# Designing a minibinder for a Hint domain protein

The target is a Hedgehog/Intein (Hint) domain-containing protein from Paracoccaceae.

Target sequence: MGATPRGETALRHLVRLAAGTAVHTLRGTLPVEALREGDRVIARSGAIRLERVWLEAPRDVEVVHVGAGTVAHGRPEGAQRIPADQPLLLRGERADLVYGRSPVTVPARRIVDGRLTRLLRVPDLRLVTLAFAAPAAIFAGDLEPVTCPESASASA

Starting minibinder: QRRRLNRRTQRIVEELARELFRVYRRLKSRRQKRQEKRHMRKVFRLIFGIDDEEFNELWRRLSQ

The two are predicted to dock like this:
Amino acid sequence: MGATPRGETALRHLVRLAAGTAVHTLRGTLPVEALREGDRVIARSGAIRLERVWLEAPRDVEVVHVGAGTVAHGRPEGAQRIPADQPLLLRGERADLVYGRSPVTVPARRIVDGRLTRLLRVPDLRLVTLAFAAPAAIFAGDLEPVTCPESASASA
Amino acid sequence: QRRRLNRRTQRIVEELARELFRVYRRLKSRRQKRQEKRHMRKVFRLIFGIDDEEFNELWRRLSQ
Repeated sequence: MGATPRGETALRHLVRLAAGTAVHTLRGTLPVEALREGDRVIARSGAIRLERVWLEAPRDVEVVHVGAGTVAHGRPEGAQRIPADQPLLLRGERADLVYGRSPVTVPARRIVDGRLTRLLRVPDLRLVTLAFAAPAAIFAGDLEPVTCPESASASA
Repeated sequence: QRRRLNRRTQRIVEELARELFRVYRRLKSRRQKRQEKRHMRKVFRLIFGIDDEEFNELWRRLSQ
């Protein structure tokens, strides 16, 4: 069996999170920048293997800022920032009423309400990209980011 | 109705529980074990909607 090398074009399913974002794994809840290749990230489908992870420092980035009320009690970090184009899975009655279906996937900018969630443009962002072998929804803080195809591999 | 776990989801819950319990069993200190059990409880509530009573039942089965 000739498996495609994972280090090049096999990485298709990405989640992008700001450093400091809490991610649930088999070895505990960790800031996303502490994850390593081979870590088992907890998703609705079970524990899934993190194939690659890398850090970037893009400038002038649009993010959705999620207010402190959505961060679990006892956690000292304030900022939950997520790239505005990161897809999120939304569930429940609100998703059904607003989008006509539940669950639904929308980019993070669509959850902006001007109170607890705000669209911001930040001068720099420490951005961590997680790559998985298959589509998945993981848990980051109170949000459910969903993998997005790498642009070179989208639909193709 | 969606709260009821179907057979596939039950298998995922059971497998994940066994994997997390394996981590739990390797911990040396009672404090670390307590923290890990708390982590498991939170994960199962967050992801699968499993409440404390259901978790205690799951825990008991893992501990047999």

Every structure and binding outcome described here is computed rather than measured.

## Trial 1: L16M

Problem: Leu16, in the binder's first helix, rests against target Ile42. Is any binding penalty predicted for L16M?

Solution: Yes, a penalty, so the starting sequence remains the working design. The variant has no reliable placement on the target. Methionine is also hydrophobic, but its flexible, unbranched chain may fit less snugly than leucine.

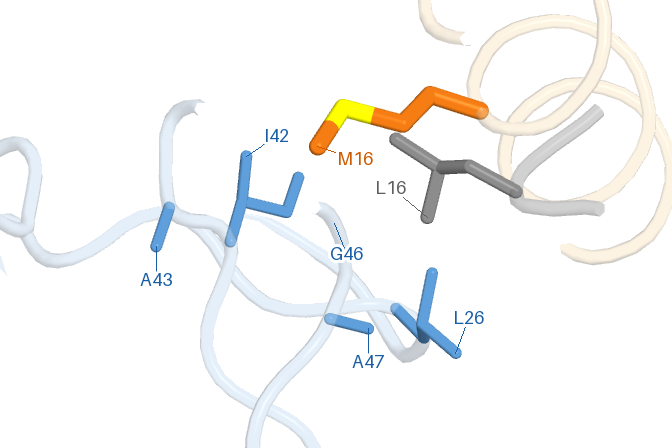
L16M, with the old side chain gray, the new one orange, and target Leu26, Ile42 and Ala47 among the residues in blue. Each close-up shows one of several predicted models, with close polar atoms joined by dashes; the text follows the consensus of the predictions, so the two can differ.

## Trial 2: H39L

Problem: His39, in the binder's second helix, lies against target Gly28. How does predicted binding shift, if at all, with H39L?

Solution: It shifts sharply downward, and His39 stays. The modelled complex is too uncertain to read, but this spot may need histidine's flat ring or its ability to form hydrogen bonds.

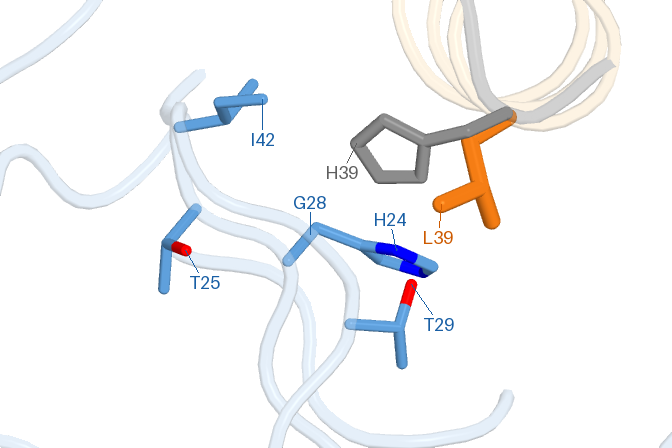
H39L laid onto the earlier design's pose, near target His24, Gly28 and Thr29.

## Trial 3: L16Y/E19K

Problem: In the first helix, binder Leu16 contacts target Ile42, while binder Glu19 touches target Leu26 and forms a salt bridge with target Arg40. Does L16Y/E19K improve predicted recognition of the target?

Solution: No, predicted recognition worsens greatly, and neither change is kept. No dependable binding arrangement emerges. Lysine could repel target Arg40 and tyrosine could be too bulky, but this trial cannot separate their effects.

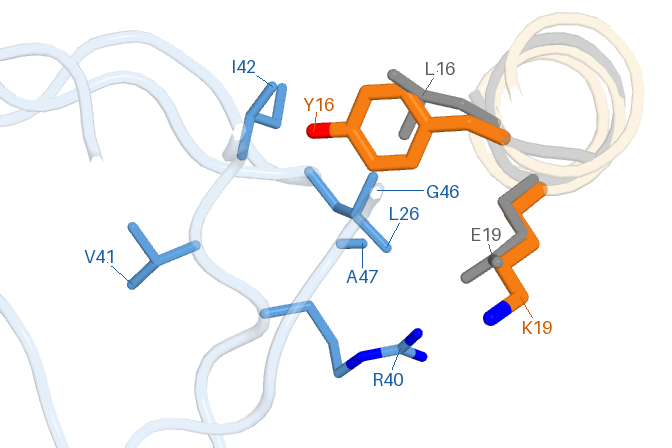
L16Y/E19K overlaid on the earlier design's pose, with target Leu26, Arg40 and Ile42.

## Trial 4: I12Q

Problem: Ile12, in the binder's first helix, sits against Ser45 in a target loop. Is the I12Q variant predicted to be a stronger binder than the working design, or a weaker one?

Solution: A much weaker one in the prediction, so Ile12 stays. The variant's position on the target is unresolved. Although serine is polar, compact isoleucine may cover this loop better than flexible glutamine does.

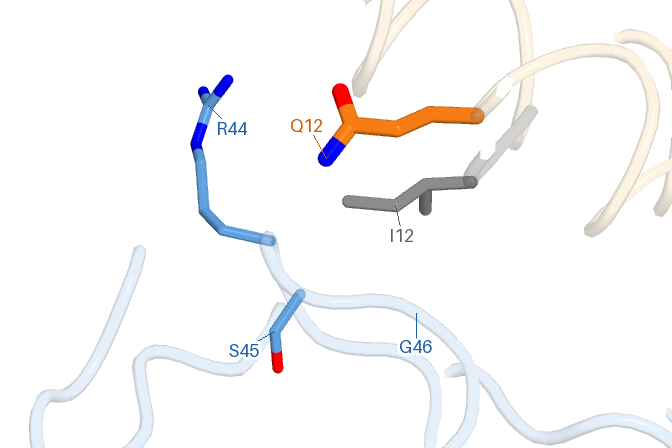
I12Q beside target Arg44, Ser45 and Gly46.

## Trial 5: E36R

Problem: Glu36, in the binder's second helix, only grazes target Leu26. Is E36R expected to enhance or reduce affinity?

Solution: It is expected to enhance affinity greatly, and E36R enters the working design. Arg36 lies against target Arg27 and hydrogen-bonds to the backbone of target Leu26 and Arg27. Binder His39 also gains a hydrogen bond to target His24. Arginine's reach and hydrogen-bond donors probably let it grip the loop's backbone, even beside another positive side chain.

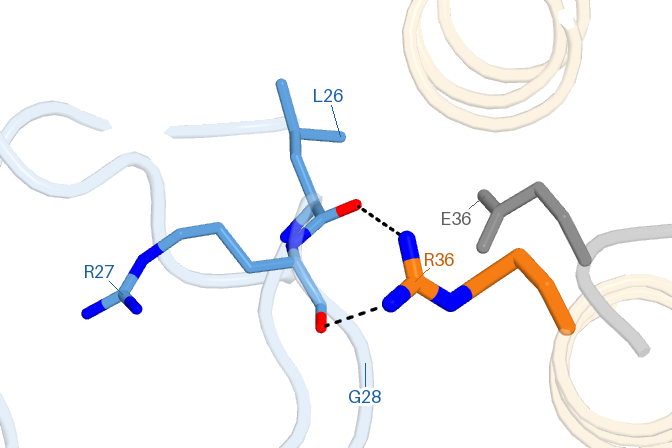
E36R beside target Leu26, Arg27 and Gly28.

## Trial 6: L20F

Problem: Leu20, in the binder's first helix, contacts target Leu26 and Ile42. Does L20F weaken or strengthen the modelled association?

Solution: It strengthens the modelled association, and L20F is carried forward. Phe20 touches the same two residues, while binder Val43 loses contact with target Ile42. The broad ring may cover this hydrophobic patch more fully, though the contacts alone do not explain the gain.

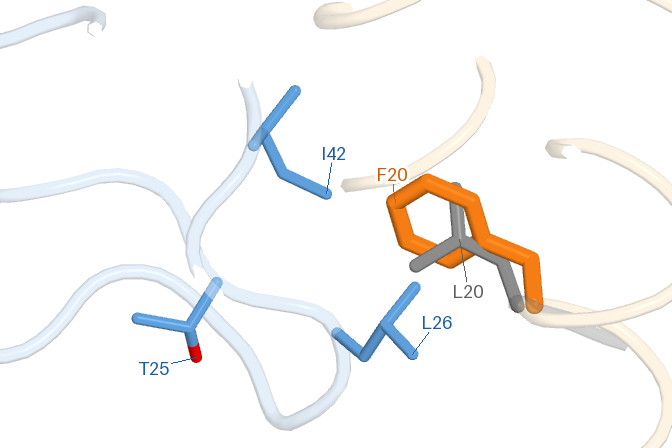
L20F with target Thr25, Leu26 and Ile42.

## Trial 7: L46P/I47Y

Problem: In the second helix, binder Leu46 brushes target His24, Arg44, Phe139, Gly141 and Asp142. Binder Ile47 rests on target Arg44 and Phe139, with a backbone hydrogen bond to Arg44. Is any binding penalty predicted for L46P/I47Y?

Solution: Yes, a penalty, and the pair is dropped. Pro46 makes no lasting target contact. Tyr47 keeps the backbone bond, lies against target His24 and Phe139, and hydrogen-bonds to His24 and the backbone of target Gly141. Binder Phe48 also reaches target Phe139. Proline's tendency to disrupt helices may outweigh these additions, though tyrosine could carry its own cost.

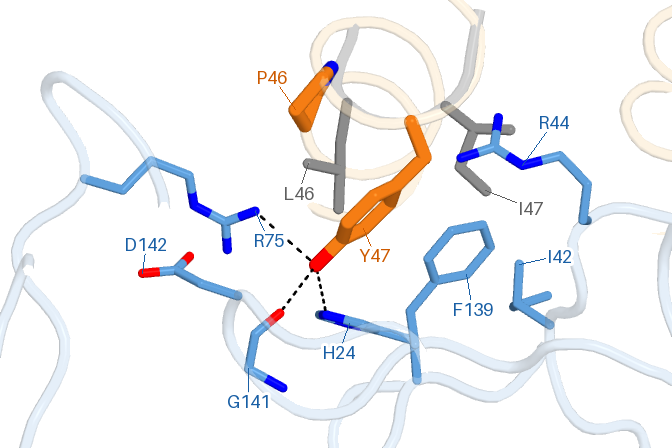
L46P/I47Y with target His24, Arg44, Phe139 and Gly141.

## Trial 8: V43G

Problem: Val43, in the binder's second helix, leans on target His24. How does predicted binding shift, if at all, with V43G?

Solution: It shifts far downward, so Val43 stays. The prediction gives no trustworthy bound structure. Glycine removes the hydrophobic side chain and probably loosens the helix too.

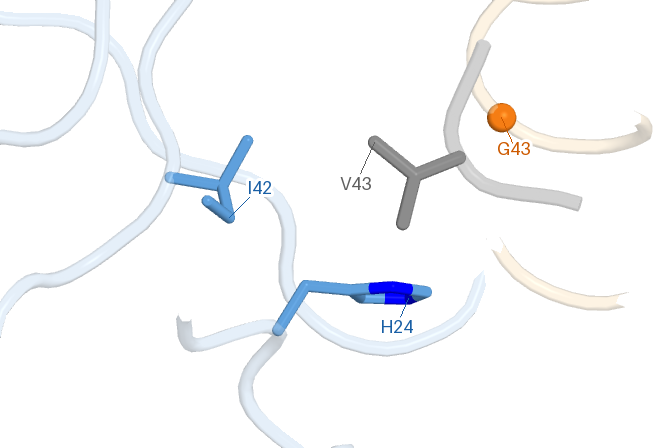
V43G near target His24 and Ile42.

## Trial 9: I12Q/I47Y

Problem: Binder Ile12 touches target Ser45. On the other helix, binder Ile47 contacts target Phe139 and Arg44, with a backbone hydrogen bond to the latter. Does I12Q/I47Y improve predicted recognition?

Solution: No, predicted recognition worsens, and both isoleucines stay. Gln12 only skims target Arg44 and Ser45. Tyr47 repeats its trial 7 contacts, including hydrogen bonds to target His24 and the Gly141 backbone. I12Q was harmful alone in an earlier design, making it a plausible cause, but tyrosine's own effect is not isolated.

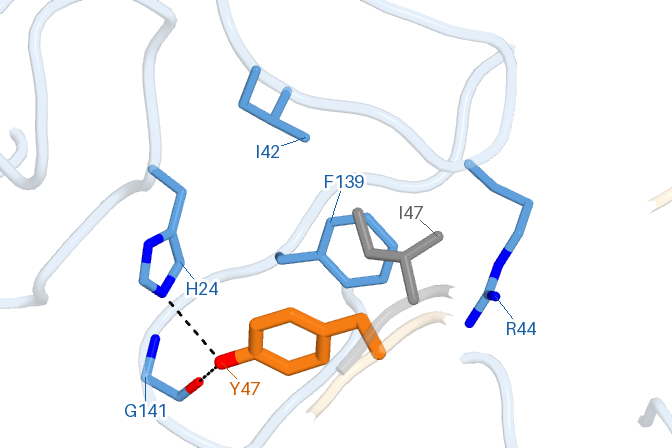
I47Y with target His24, Arg44, Phe139 and Gly141.

## Trial 10: L16F/L46A

Problem: Binder Leu16 now rests on target Ile42 and Ala47, while binder Leu46 lightly touches the area around target His24 and Phe139. Is the L16F/L46A variant predicted to be a stronger or a weaker binder than the working design?

Solution: A far weaker one, as computed, and neither change is kept. Its contacts cannot be assigned reliably. Phenylalanine may crowd the target strands and alanine may leave a gap, but their shares are unknown.

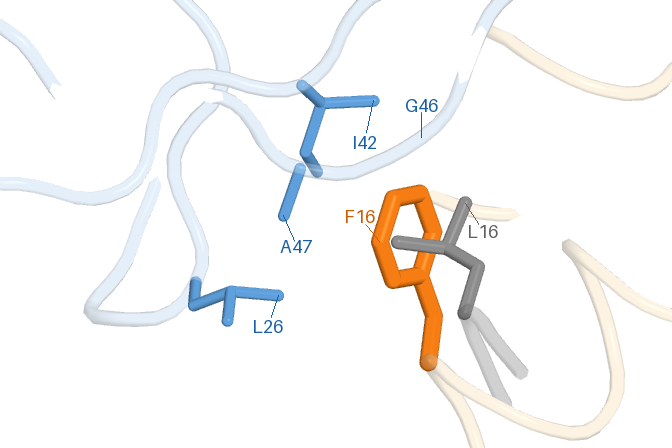
L16F with target Leu26, Ile42, Gly46 and Ala47.

## Trial 11: V43S

Problem: Binder Val43 presents a small hydrophobic side chain to target His24. Is V43S expected to enhance or reduce affinity?

Solution: It is expected to reduce affinity greatly, and is set aside. Ser43 hydrogen-bonds to target His24, and binder Ile47 gains contact with that residue. However, binder His39 loses its bond to His24, binder Glu19 no longer rests on target Leu26, and Ile47 stops packing against target Arg44. The new hydrogen bond seems a poor trade for the surrounding fit.

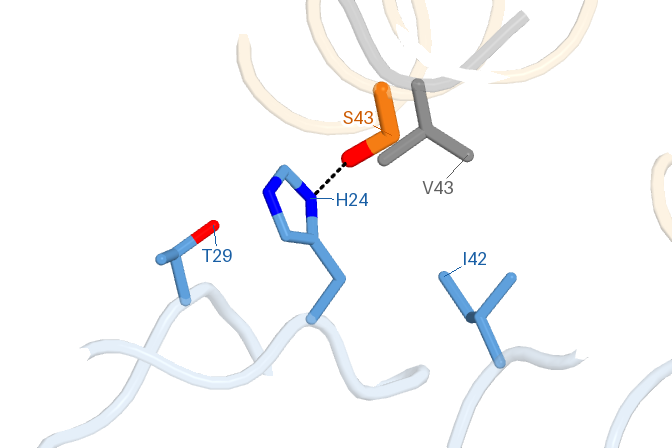
V43S with target His24, Thr29 and Ile42.

## Trial 12: L46R

Problem: Binder Leu46 makes only glancing contacts, including with target Gly141 and Asp142. Does L46R weaken or strengthen the modelled association?

Solution: It greatly weakens the modelled association and is not kept. Arg46 forms a salt bridge with target Asp142 and a hydrogen bond to the Gly141 backbone, but sits close to target Arg75. Binder His39 switches its hydrogen bond from target His24 to the backbone of target Thr25, and binder Ile47 loses its packing against target Arg44. Charge repulsion and these rearrangements probably outweigh the salt bridge.

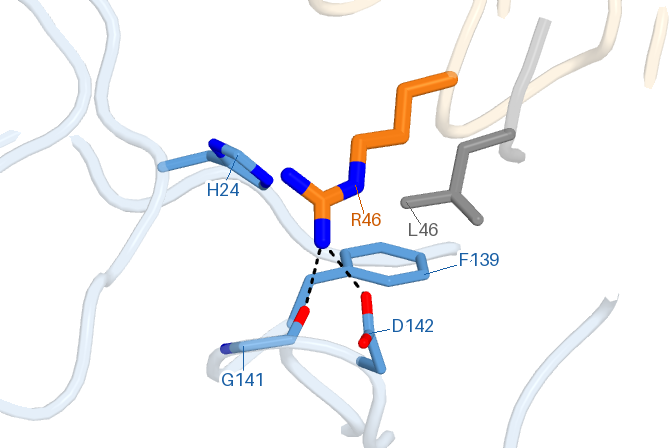
L46R with target His24, Phe139, Gly141 and Asp142.

## Trial 13: E19I

Problem: Glu19, in the binder's first helix, touches target Leu26 and pairs with the positive charge of target Arg40. Is any binding penalty predicted for E19I?

Solution: Yes, a large one, so Glu19 stays. The variant finds no well-defined position on the target. Isoleucine cannot form the salt bridge, which is the likely cost.

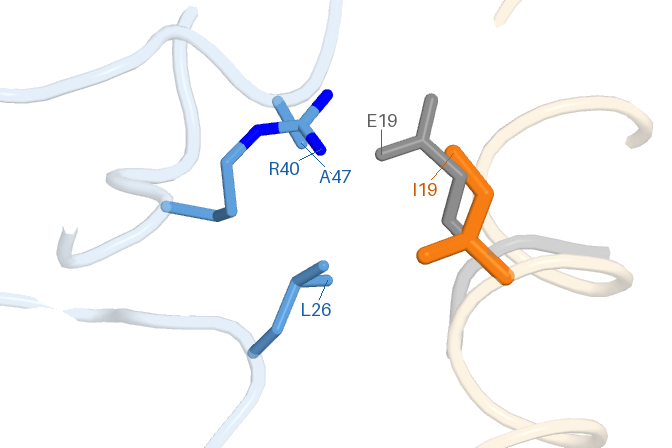
E19I near target Leu26, Arg40 and Ala47.

## Trial 14: L16F

Problem: Binder Leu16 sits against Ile42 and Ala47 in the target's strands. How does predicted binding shift, if at all, with L16F alone?

Solution: It shifts steeply downward, and the change is dropped. The bound arrangement is again uncertain. L16F is therefore damaging even without L46A, perhaps because its rigid ring does not fit the space leucine fills.

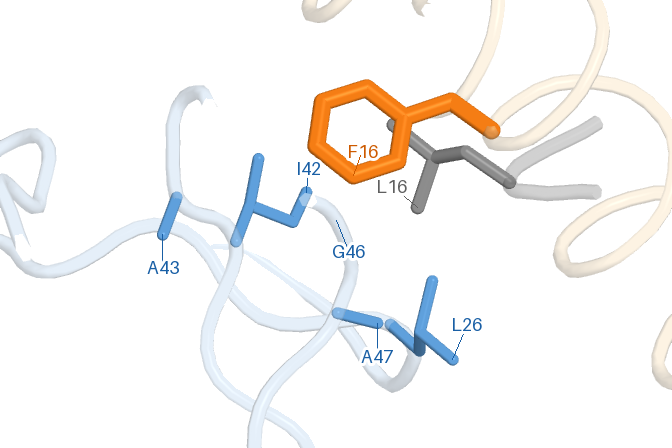
L16F with target Leu26, Ile42, Ala43 and Ala47.

## Trial 15: L16E

Problem: Both target partners of binder Leu16, Ile42 and Ala47, are nonpolar. Does L16E improve predicted recognition?

Solution: No, predicted recognition becomes much worse, and Leu16 stays. No convincing complex emerges. Burying a negative charge against this hydrophobic surface is probably costly.

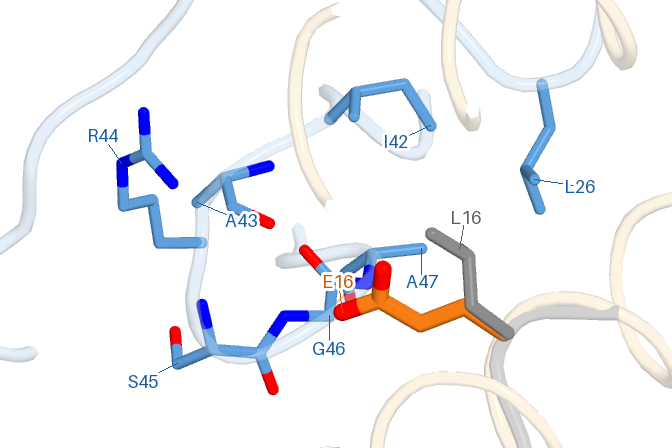
L16E laid onto the earlier design's pose, near target Leu26, Ile42 and Ala47.

## Trial 16: E19W

Problem: Binder Glu19 lies along target Leu26 and makes its salt bridge to target Arg40. Is the E19W variant predicted to bind more strongly or more weakly than the working design?

Solution: Much more weakly in the prediction, so it is discarded. Its placement is unreliable. As with isoleucine, a hydrophobic side chain seems unable to replace the charge pair, and tryptophan's bulk may add crowding.

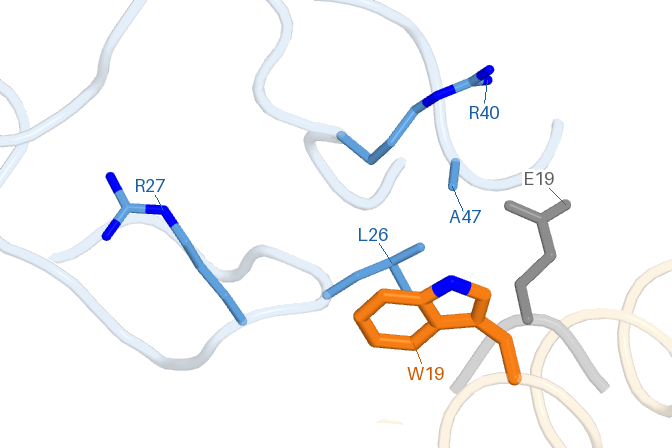
E19W with target Leu26, Arg27, Arg40 and Ala47.

## Trial 17: L46M/I47V

Problem: Binder Leu46 only brushes the patch around target His24 and Phe139. Binder Ile47 rests on target Arg44 and Phe139 and makes a backbone hydrogen bond to Arg44. Is L46M/I47V expected to enhance or reduce affinity?

Solution: It is expected to enhance affinity, and both changes join the working design. Met46 settles against target His24 and Phe139, while Val47 preserves isoleucine's contacts. Binder Lys42 now touches target His24, and binder Val43 regains target Ile42. Flexible methionine beside a smaller neighbour may seat the helix better, but the credit belongs to the pair.

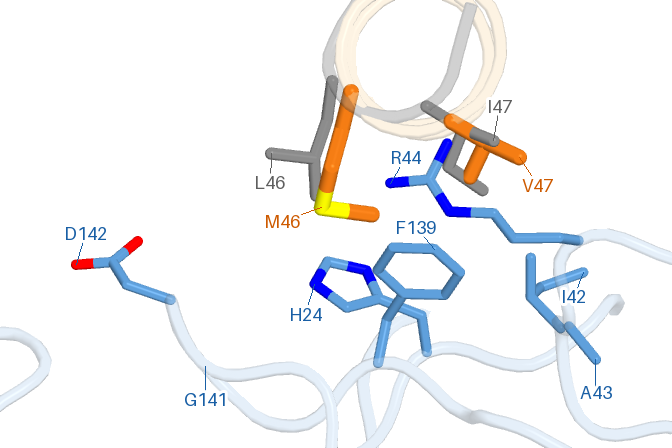
L46M/I47V with target His24, Ile42, Arg44 and Phe139.

## Trial 18: R36Q/K42H

Problem: In the second helix, binder Arg36 lies against target Arg27 and hydrogen-bonds to its backbone, while binder Lys42 contacts target His24. Does R36Q/K42H weaken or strengthen the modelled association?

Solution: It does neither appreciably, so the working design is unchanged. Gln36 hydrogen-bonds to the backbone of target Leu26, and His42 only grazes target His24. Binder His39 trades its bond to His24 for one to the backbone of target Thr25, and leans on target Thr29. Glutamine may preserve enough of the hold on the loop, although the two changes could also offset each other.

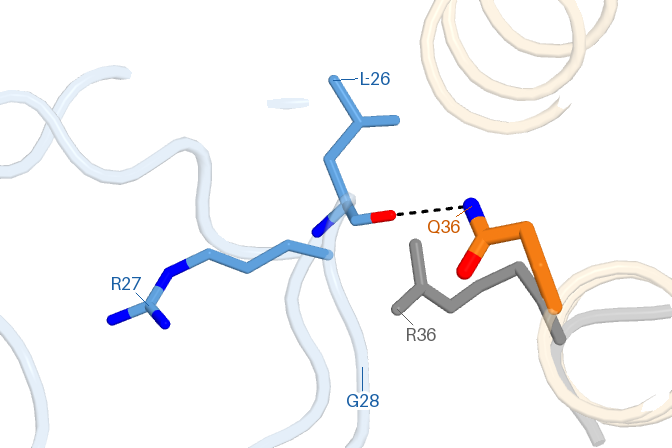
R36Q beside target Leu26, Arg27 and Gly28.

## Trial 19: R36D/V43Q

Problem: Binder Arg36 holds the backbone of target Arg27, and binder Val43 rests on target Ile42. Is any binding penalty predicted for R36D/V43Q?

Solution: Yes, a large one, and neither change is kept. The variant cannot be placed with confidence. Aspartate's short side chain lacks a hydrogen-bond donor for the loop, and glutamine brings a longer, polar group to a hydrophobic contact. Either or both could be responsible.

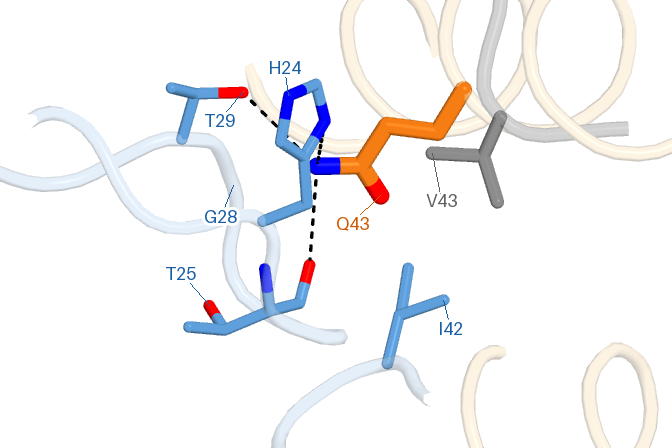
V43Q with target His24, Thr25, Thr29 and Ile42.

## What this target wants from a binder

The best design overall carries L20F/E36R/L46M/I47V. It is predicted to bind far better than the starting sequence, and its interface is modelled with confidence.

Final sequence: QRRRLNRRTQRIVEELAREFFRVYRRLKSRRQKRQRKRHMRKVFRMVFGIDDEEFNELWRRLSQ

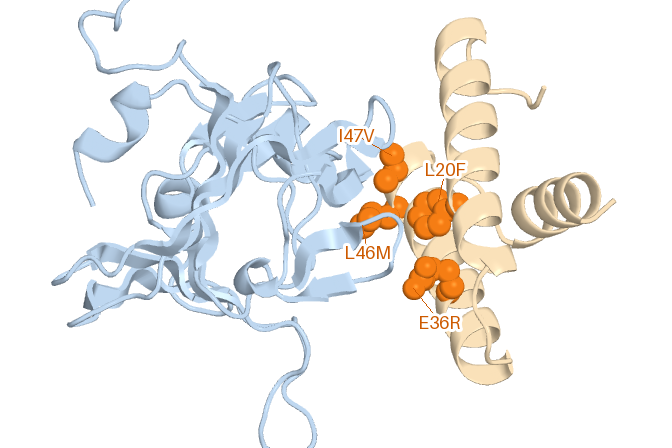
The whole final complex, with the target pale blue, the binder pale orange and the side chains of L20F/E36R/L46M/I47V as orange spheres.

On the binder's first helix, the predictions favor hydrophobic side chains of particular shapes: Ile12 against target Ser45, Leu16 against target Ala47, and Phe20 over target Leu26 and Ile42. Beside them, binder Glu19 supplies a negative charge for target Arg40.

On the second helix, they favor a long hydrogen-bond donor at position 36 for the backbone of the target's Leu26–Arg27 loop. Arginine serves, as does glutamine when paired with K42H. Binder His39 rests on target Gly28 and hydrogen-bonds to target His24 and Thr29, while compact binder Val43 meets target Ile42. The binder's Met46 and Val47 together cover target His24, Arg44 and Phe139, keeping a backbone hydrogen bond to Arg44. Binder Lys42 also touches target His24 but appears less critical.

The predictions disfavor glutamine at binder position 12, and methionine, an aromatic ring or a negative charge at 16. They also argue against removing the acid at 19, leucine at 39, glycine or serine at 43, and arginine at 46. Aspartate at 36, glutamine at 43, proline or alanine at 46 and tyrosine at 47 appear only in unfavorable pairs, so the evidence against each is weaker. Overall, the predictions favor preserving close packing and existing polar contacts over adding a hydrogen bond or salt bridge that disturbs them.